The target is a PqqD family protein from the Terrabacteria group.

Target sequence: MRVKQGFVMREVAGVGVVIATGEASKAFHGMIKLNDTGQLIWRGLEEDLSVDEIVERMVSTYDVDPETARADVEEFLAKAREANLLDE

Starting nanobody, numbered sequentially along the chain: QVQLVESGGGLVQVGGSLRLSCVVSGSYSGRSSMGWYRQAPGKRREMVADIFLMQMEIYAGSVKGRFTISRDNAKKTSYLQMNNVKPEDTGVYYCRLRQGGDYWGQGTQVTVSS

A model of the two together, with the target as the first chain:
């Protein structure tokens, strides 16, 4: 599962700011702000990682149990889909 | 029962600031999403900002750089800080909570005057 092509993320003072350019701007015209955890998930989606792979990165990077990490990733994906950010 | 009560609406001058609050009573999950929506006369209700798990804040293009959503789980409250308001920001603002169910507040009027 991957985010649409054309999103650009820039980190400002620890916050990831995402805007749409190119093809992504046809589906989304707003702005997204991501904390550290959200940035990790977003980068995983840019790399077309599976949920399991993203969860493994979260568990290896943060002091979080896998069950909580999976719930966070799945909620992130649900919101990204609702906001039309994902490339099927 | 889950109830959402908005406050902080009113009259504000162009270029001014206003802060909206939404307090949840009843069942509340900090892992839910909370959002702010608005509806101007003759228009569809539209998303303004949405926040979940402090991981992601999503803003409509018309408000980016001017509005900030935040949330305090201990107080079961969401906030919308509206800065540099414009006439097109006029409308009824609704709080939304999604936590298995989908809940809306009654709305609060914001009127931007010149």
């Amino acid at each position: 599962m991957r985010v649409k092509q054309g999103f650009v993320m820039r980190e400002v003072a620890g916050v990831g700011v995402v805007i749409a350019t190119g093809e992504a701007s046809k589906a989304f015209h707003g702005m997204i702000k991501l904390n550290d955890t959200g940035q990790l998930i977003w980068r995983g989606l840019e790399e077309d990682l599976s949920v399991d792979e993203i969860v493994e990165r979260m568990v290896s990077t943060y002091d979080v149990d896998p069950e909580t990490a999976r719930a966070d990733v799945e909620e992130f994906l649900a919101k990204a889909r609702e906001a039309n950010l994902l490339d099927e | 029962q889950v109830q959402l009560v908005e406050s902080g609406g009113g009259l504000v001058q162009v270029g001014g600031s206003l802060r909206l609050s939404c307090v949840v009573s009843g069942s509340y999950s900090g892992r839910s999403s909370m959002g702010w929506y608005r509806q101007a006369p003759g228009k569809r209700r539209e998303m303004v900002a949405d926040i979940f798990l402090m991981q992601m804040e999503i803003y409509a293009g018309s408000v980016k750089g001017r509005f900030t959503i935040s949330r305090d789980n201990a107080k079961k409250t969401s906030y919308l800080q509206m800065n540099n308001v414009k006439p097109e920001d006029t409308g009824v603002y609704y709080c939304r909570l999604r936590q298995g169910g989908d809940y809306w507040g009654q709305g609060t009027q914001v009127t931007v005057s010149s």

None of these binders has been made or tested, so every structure and binding effect described here is a prediction.

## Candidate 1

What does S32Y + Y59K do to the starting design? The binder's Ser32, in CDR1, has no stable target contact. Its Tyr59, in CDR2, forms a backbone hydrogen bond with target Met31 and rests against target Met31 and Lys33.

Result: Predicted affinity decreases sharply, and the binder cannot be placed reliably. Trading a ring for a positive charge beside target Lys33 may be costly, though Tyr32 could also contribute.

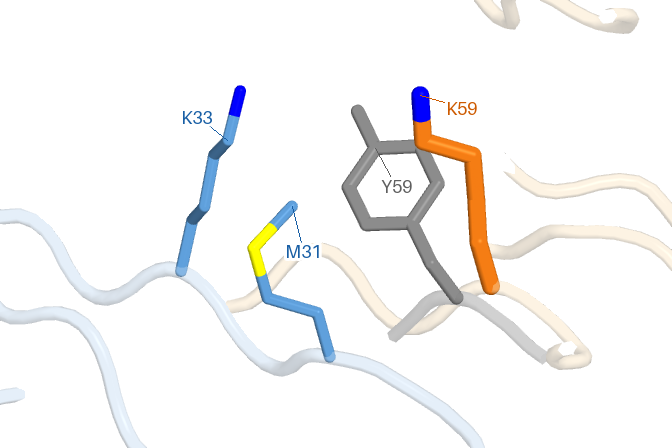
Y59K is shown with target Met31 and Lys33, with the old side chain gray, the new one orange and target residues blue. Only one of the repeated predictions is pictured each time, with dashes for its possible hydrogen bonds; the description keeps to bonds found in a majority of the models.

## Candidate 2

How does E57N + R98K fare? The binder's Glu57, in CDR2, lies along target Lys33, backbone bonded to backbone. Its Arg98, in CDR3, forms a salt bridge with target Glu82 but sits near the like-charged target Lys79.

Result: The candidate scores far below the starting design. Asn57 keeps the backbone bond but loses the side-chain packing, and Lys98 only grazes target Glu82. Either loss could matter, even though binder Met56 gains contact with target Lys79.

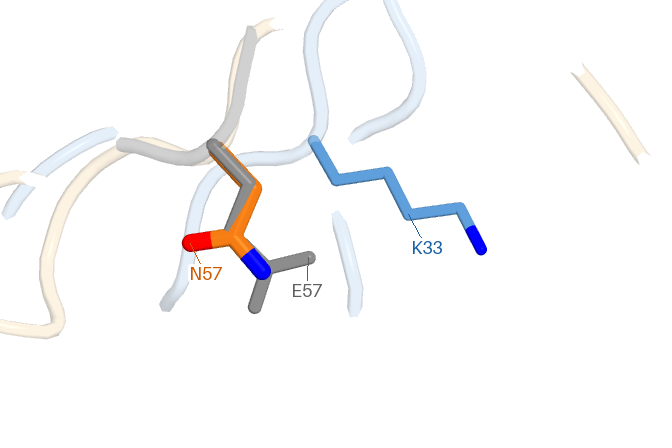
E57N is shown beside target Lys33.

## Candidate 3

What happens with E57H + Y59W? The binder's Glu57 and Tyr59 pair with the target strand at Lys33 and Met31 respectively, and both side chains touch target Lys33.

Result: Predicted binding is greatly reduced, with no dependable model of the complex. The bulkier side chains may crowd the strand pairing, but there are no contacts to confirm this.

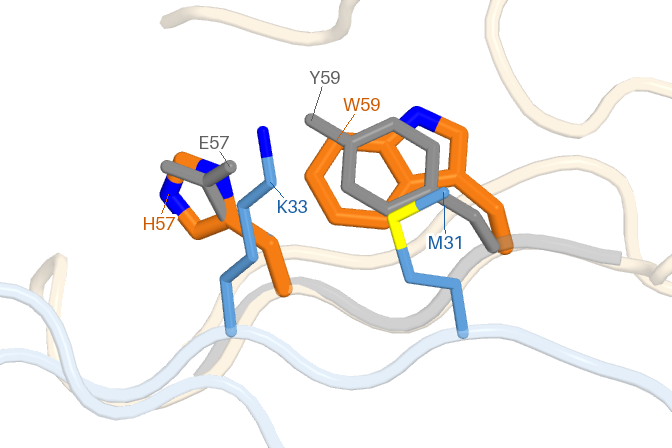
Y59W and E57H are shown with target Met31 and Lys33.

## Candidate 4

What follows from R31L + R98W? The binder's Arg31, in CDR1, forms a salt bridge with target Asp72, as its Arg98 does with target Glu82.

Result: There is a large decrease in predicted affinity. Leu31 merely brushes target Asp72 and Glu75, and Trp98 hardly reaches target Glu75. Both salt bridges are gone, and hydrophobic side chains probably suit this acidic surface poorly, despite some added packing by CDR2.

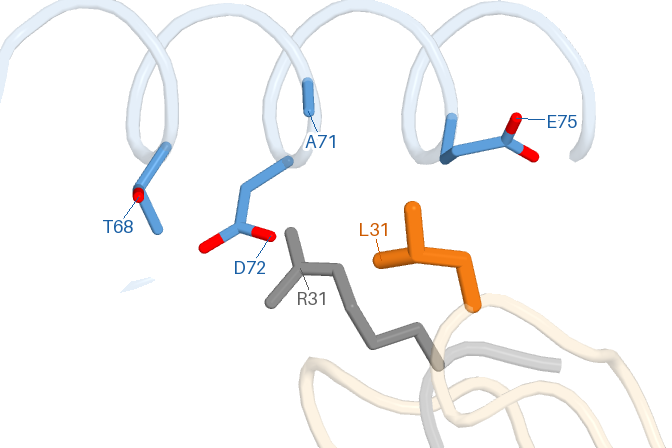
R31L is shown with target Thr68, Ala71, Asp72 and Glu75.

## Candidate 5

How does L53T + R98N compare? The binder's Leu53, in CDR2, has only glancing contact with target Asp72 and Glu75. Its Arg98 is near both target Glu82 and target Lys79.

Result: Predicted affinity increases, and this becomes the working design. Neither new residue holds a stable target contact. However, binder Gln55 now meets target Asn35 and hydrogen-bonds to target Thr37, while binder Met56 reaches target Lys79. Relieved charge repulsion or a better-seated CDR2 could explain the gain, but neither substitution is isolated.

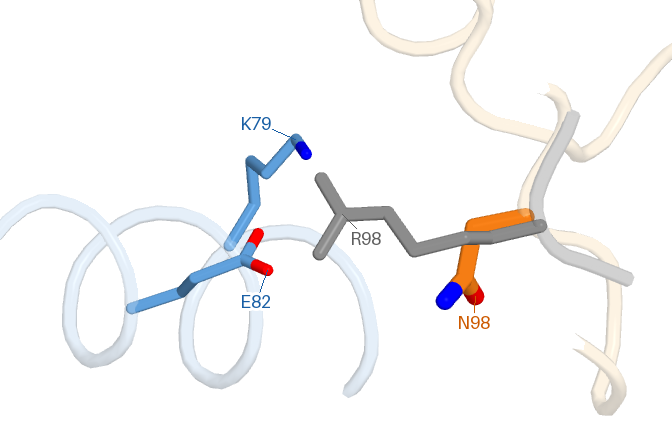
R98N is shown with target Lys79 and Glu82.

## Candidate 6

What is the effect of F52P? The binder's Phe52, in CDR2, lies against Glu75, Phe76 and Lys79 on a target helix.

Result: Predicted binding is improved, and Pro52 joins the working design. Proline touches only target Lys79, but binder Thr53 now meets target Glu75, and binder Gln55 nestles against target Thr37 and Gly38. Removing the large ring may let the loop settle closer. The gain comes despite losing the salt bridge from binder Asp50 and the contact from binder Met56, both to target Lys79, and Gln55's hydrogen bond to target Thr37.

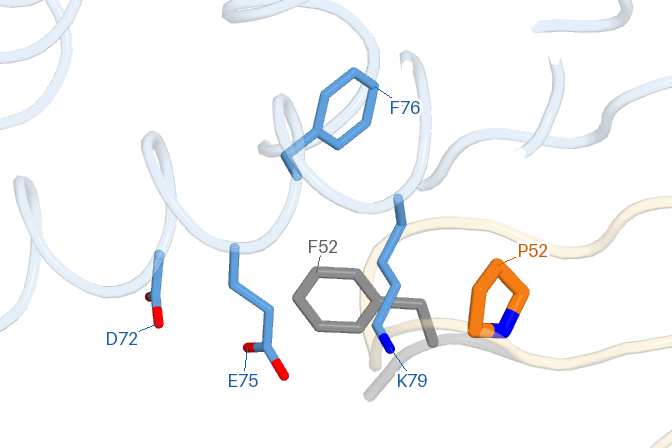
F52P is shown with target Asp72, Glu75, Phe76 and Lys79.

## Candidate 7

What does Y59H do? The binder's Tyr59 bonds to the backbone of target Met31, and its ring covers target Met31 and Lys33.

Result: This scores far below the working design, and no trustworthy binding arrangement emerges. The single substitution shows how sensitive the position is. Histidine's smaller, more polar ring is probably a poor partner for methionine and the hydrocarbon part of lysine.

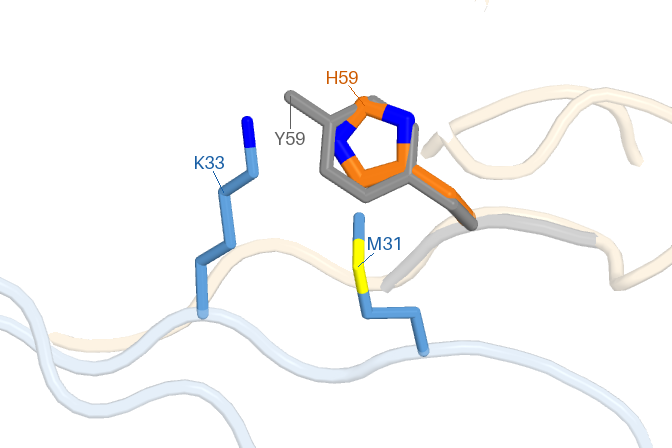
Y59H is shown with target Met31 and Lys33.

## Candidate 8

How does the design respond to Q55G? The binder's Gln55, in CDR2, shares a backbone hydrogen bond with target Asn35 and fits against target Asn35, Thr37, Gly38 and Phe76.

Result: Predicted affinity decreases. Gly55 keeps the backbone bond but has no side chain to fill the site. Binder Met54 also loses its hydrogen bond to target Asn35, while binder Thr53 gains one to target Glu75. An emptier site and a floppier loop are likely costs.

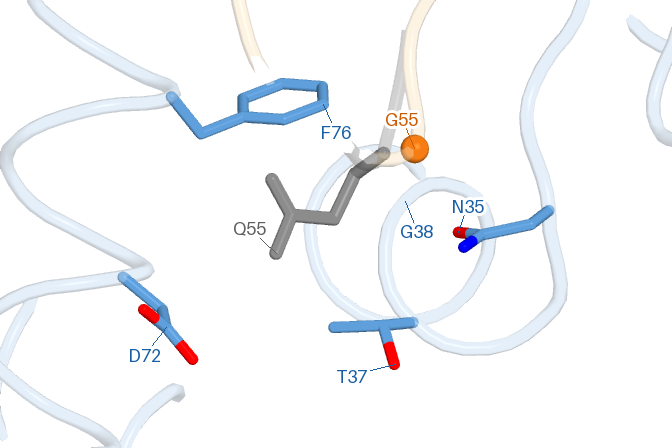
Q55G is shown with target Asn35, Thr37, Gly38, Asp72 and Phe76.

## Candidate 9

What about Y59F? It removes the hydroxyl from binder Tyr59, which lies against target Met31 and Lys33.

Result: Predicted binding is essentially unchanged, and the working design keeps tyrosine. Phe59 preserves both the packing and the backbone bond to target Met31. This suggests that the six-membered ring does the work and the hydroxyl is dispensable.

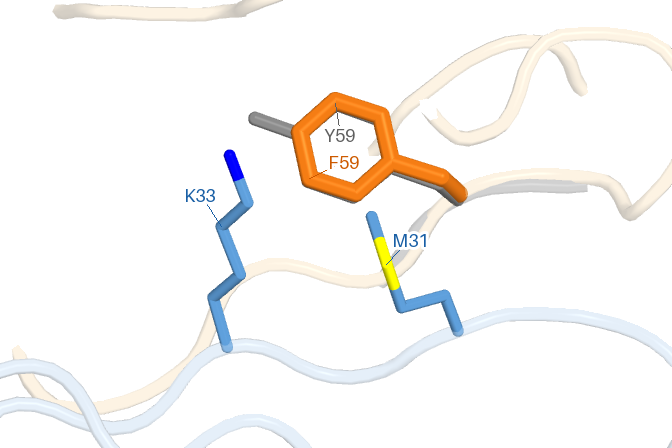
Y59F is shown with target Met31 and Lys33.

## Candidate 10

Where does E57A + I58V lead? In the working design, binder Glu57 holds a backbone bond to target Lys33, and its CDR2 neighbor Ile58 leans on target Phe28.

Result: The pair scores below the working design. Ala57 retains the backbone bond, Val58 touches target Phe28 and Ile32, and binder framework residue Lys64 gains a hydrogen bond to the backbone of target His29. These contacts do not account for the decline.

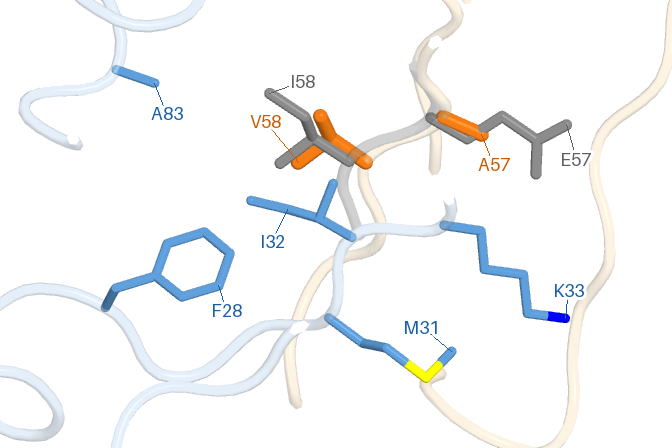
I58V and E57A are shown with target Phe28, Met31, Ile32, Lys33 and Ala83.

## Candidate 11

What comes of S33A + Q55S? The binder's Ser33, in CDR1, is now in only faint contact with target Lys79. Its Gln55 occupies the site lined by target Asn35, Thr37, Gly38 and Phe76.

Result: Predicted binding is reduced. Ala33 has no lasting target contact, and Ser55 keeps only the backbone bond to target Asn35. Like glycine, serine seems too short for this site, although S33A may share the cost.

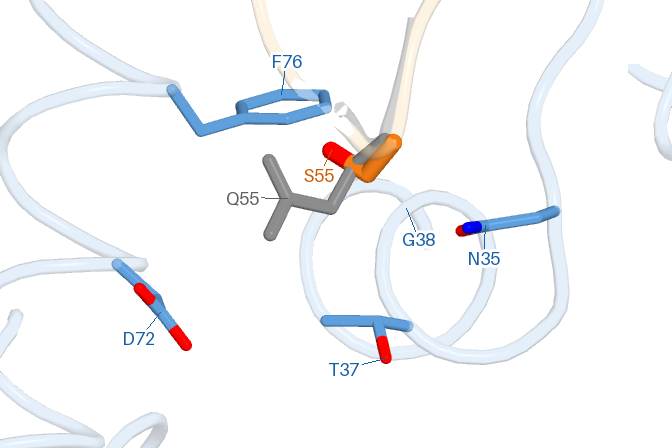
Q55S is shown with target Asn35, Thr37, Gly38, Asp72 and Phe76.

## Candidate 12

How does E57D + Y59K turn out? The binder's Glu57 bonds to the backbone of target Lys33, while its Tyr59 bonds to target Met31 and covers both residues.

Result: Predicted affinity decreases steeply, and the binder's position is uncertain. Lys59 has now given this outcome with two different partner substitutions, which makes it the likelier cause.

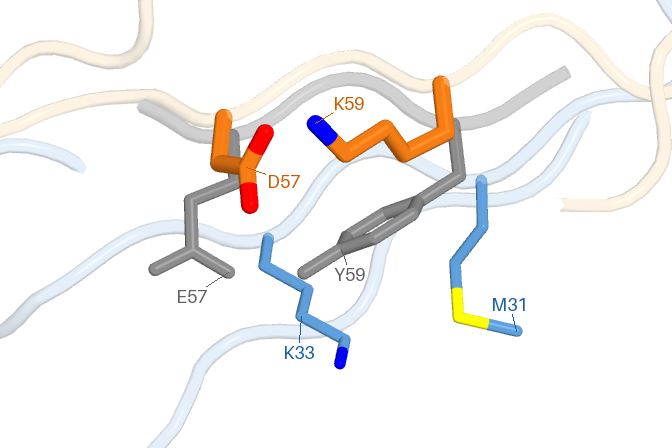
Y59K and E57D are shown with target Met31 and Lys33.

## Candidate 13

What does P52S + E57L bring? The binder's Pro52 touches target Lys79, and its Glu57 pairs with the backbone of target Lys33.

Result: The candidate scores about level with the working design and is not carried forward. Ser52 hydrogen-bonds to target Glu75, and Leu57 keeps the backbone bond while lying along target Lys33. Binder Asp50 regains its salt bridge, but binder Gln55 loses its hold on target Asn35. Gains and losses may cancel, and a negative charge at binder position 57 appears not to be essential.

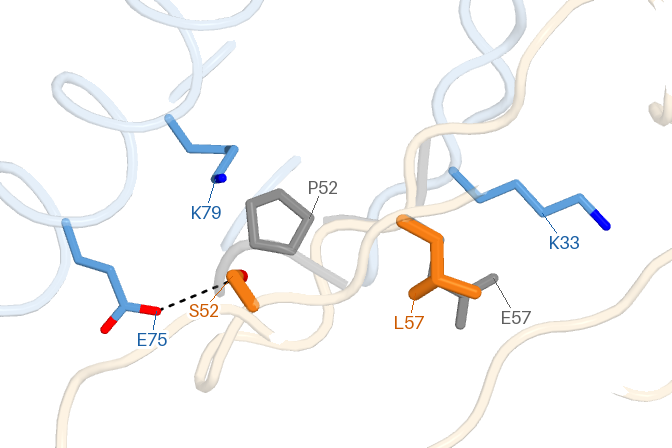
E57L and P52S are shown with target Lys33, Glu75 and Lys79.

## Candidate 14

What is the outcome of T53V + M56F? The binder's Thr53 rests on target Glu75 and Lys79. Its Met56, in CDR2, sits against the hydrophobic target residues Leu34 and Phe76.

Result: Predicted binding is much reduced. Val53 adds contact with target Phe76, and Phe56 additionally reaches target Ile32, Lys79 and Ala80, but binder Met54 loses its hydrogen bond to target Asn35. A rigid ring may wedge between the target's strand and helix where flexible methionine adapts, though Val53 could also be responsible.

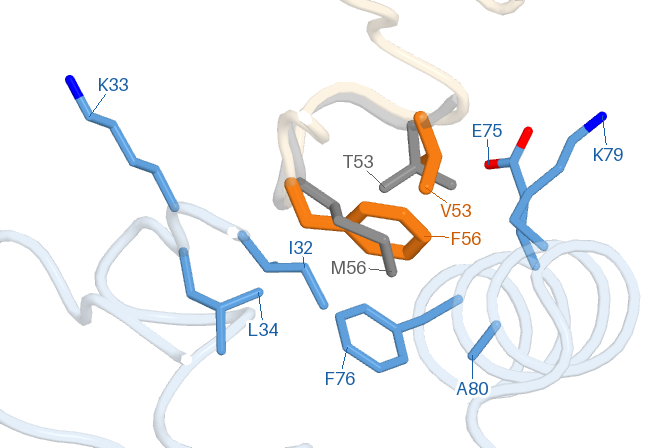
M56F and T53V are shown with target Ile32, Lys33, Leu34, Glu75, Phe76, Lys79 and Ala80.

## Candidate 15

How does P52D + Q55W perform? The binder's Pro52 meets target Lys79, and its Gln55 lies among target Asn35, Thr37, Gly38 and Phe76.

Result: It scores far below the working design. Asp52 still touches target Lys79. Trp55 keeps the backbone bond but leans toward target Asp72, Glu75 and Phe76, suggesting that it is too large for glutamine's site. Asp52 may also be unwelcome near the target's acidic residues. Salt bridges gained from binder Asp50 and Arg96 to target Lys79 and Glu82, respectively, do not compensate.

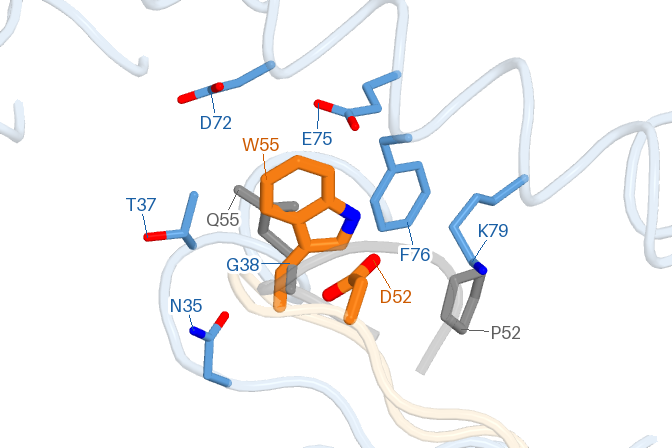
Q55W and P52D are shown with target Asn35, Thr37, Gly38, Asp72, Glu75, Phe76 and Lys79.

## Candidate 16

What happens with M54P + Q55E? The binder's Met54, in CDR2, makes a backbone hydrogen bond to target Asn35. Its Gln55 also bonds to that residue and fills the adjoining site.

Result: Predicted affinity increases, and both substitutions enter the working design. Pro54 only skims target Asn35. Glu55 keeps glutamine's backbone bond and packing, though its charge is near target Asp72. The contacts offer no clear explanation. Proline may stiffen the loop in a useful shape, or glutamate may suit the helix end near target Thr37.

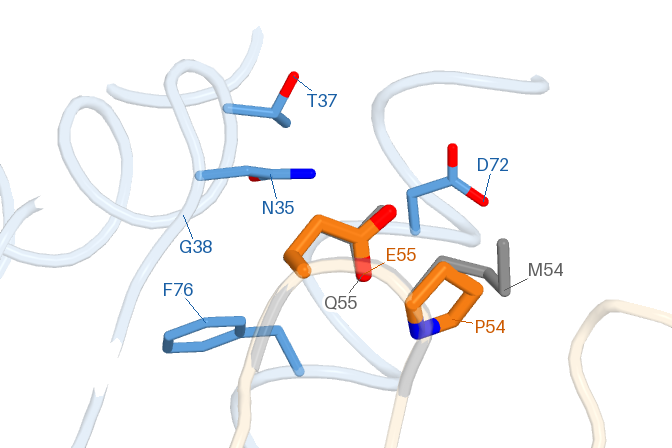
Q55E and M54P are shown with target Asn35, Thr37, Gly38, Asp72 and Phe76.

## Candidate 17

What does E55Q + Y59V change? The binder's Glu55 contacts target Asn35, Thr37, Gly38 and Phe76, close to target Asp72. Its Tyr59 covers target Met31 and Lys33.

Result: A large decrease in predicted affinity follows. Gln55 keeps the same packing without the like charge. Val59 retains the backbone bond to target Met31 but loses the ring's contacts. That is the more plausible cause, although the reversal at position 55 may contribute.

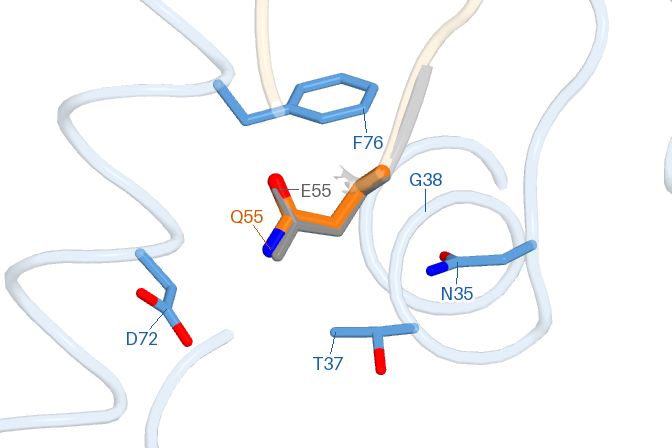
E55Q is shown with target Asn35, Thr37, Gly38, Asp72 and Phe76.

## Candidate 18

How does E55D + Y59W score? The binder's Glu55 reaches target Asn35, Thr37, Gly38 and Phe76, and its Tyr59 lies over target Met31 and Lys33.

Result: Far below the working design. The shorter Asp55 adds a hydrogen bond to target Asn35 but no longer reaches target Gly38. Trp59 keeps tyrosine's contacts, yet binder Lys64 loses touch with target Met31. The larger ring may displace that lysine, though these modest changes do not fully explain so large a drop.

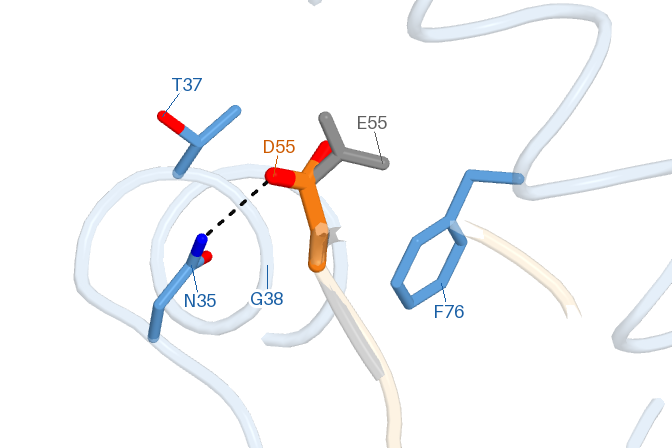
E55D is shown with target Asn35, Thr37, Gly38 and Phe76.

## Candidate 19

What is the effect of Y59P? The binder's Tyr59 engages target Met31 through its backbone, and target Met31 and Lys33 through its ring.

Result: Predicted binding is severely reduced, and the complex cannot be modelled with confidence. Proline has neither an aromatic ring nor a backbone NH, so it probably disrupts both packing and strand pairing.

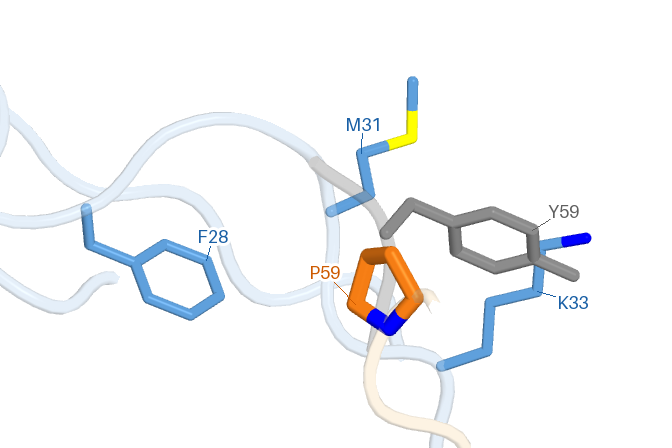
Y59P is shown with target Phe28, Met31 and Lys33.

## What the target wants

The best design is candidate 16, carrying F52P + L53T + M54P + Q55E + R98N. It scores far above the starting design, and its interface is predicted with confidence.

Final sequence: QVQLVESGGGLVQVGGSLRLSCVVSGSYSGRSSMGWYRQAPGKRREMVADIPTPEMEIYAGSVKGRFTISRDNAKKTSYLQMNNVKPEDTGVYYCRLNQGGDYWGQGTQVTVSS

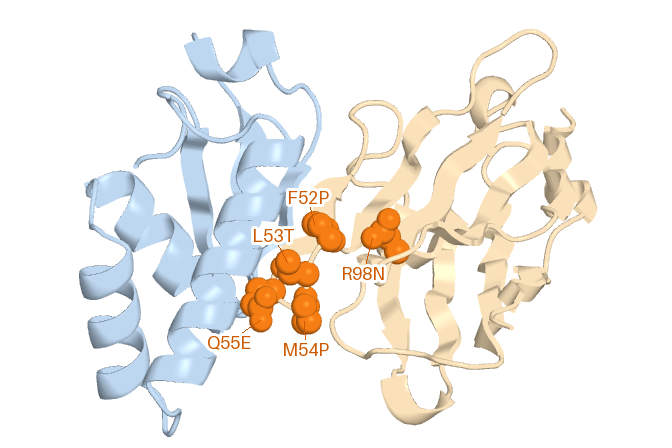
The whole final complex is shown with the target pale blue, the binder pale orange and side chains that differ from the start as orange spheres.

The predictions favor a CDR2 that runs alongside the target's strand, with binder positions 55, 57 and 59 bonded to the backbone of target Asn35, Lys33 and Met31. At binder position 59 they favor tyrosine or phenylalanine. At 55 they favor glutamate or glutamine, long enough to reach target Thr37, Gly38 and Phe76. Position 57 appears to accept glutamate or leucine along target Lys33.

Hydrophobic support comes from binder Met56 against target Ile32, Leu34 and Phe76, and binder Ile58 against target Phe28, while binder Lys64 adds contact with target Met31. Facing the target helix, the predictions favor compact residues at binder positions 52 and 53, with proline at 54 and a neutral asparagine at 98, although only Pro52 was introduced alone. Binder Arg31 forms salt bridges with target Asp72 and Glu75, and binder Ser33 hydrogen-bonds to target Lys79.

The clearest things to avoid are histidine or proline at binder position 59 and glycine at 55. Paired substitutions also caution against lysine, valine or tryptophan at 59, serine, aspartate or tryptophan at 55, phenylalanine at 56 and leucine at 31. Added contacts alone do not reliably improve predicted binding, and this target seems to reward side chains sized to let CDR2 sit snugly.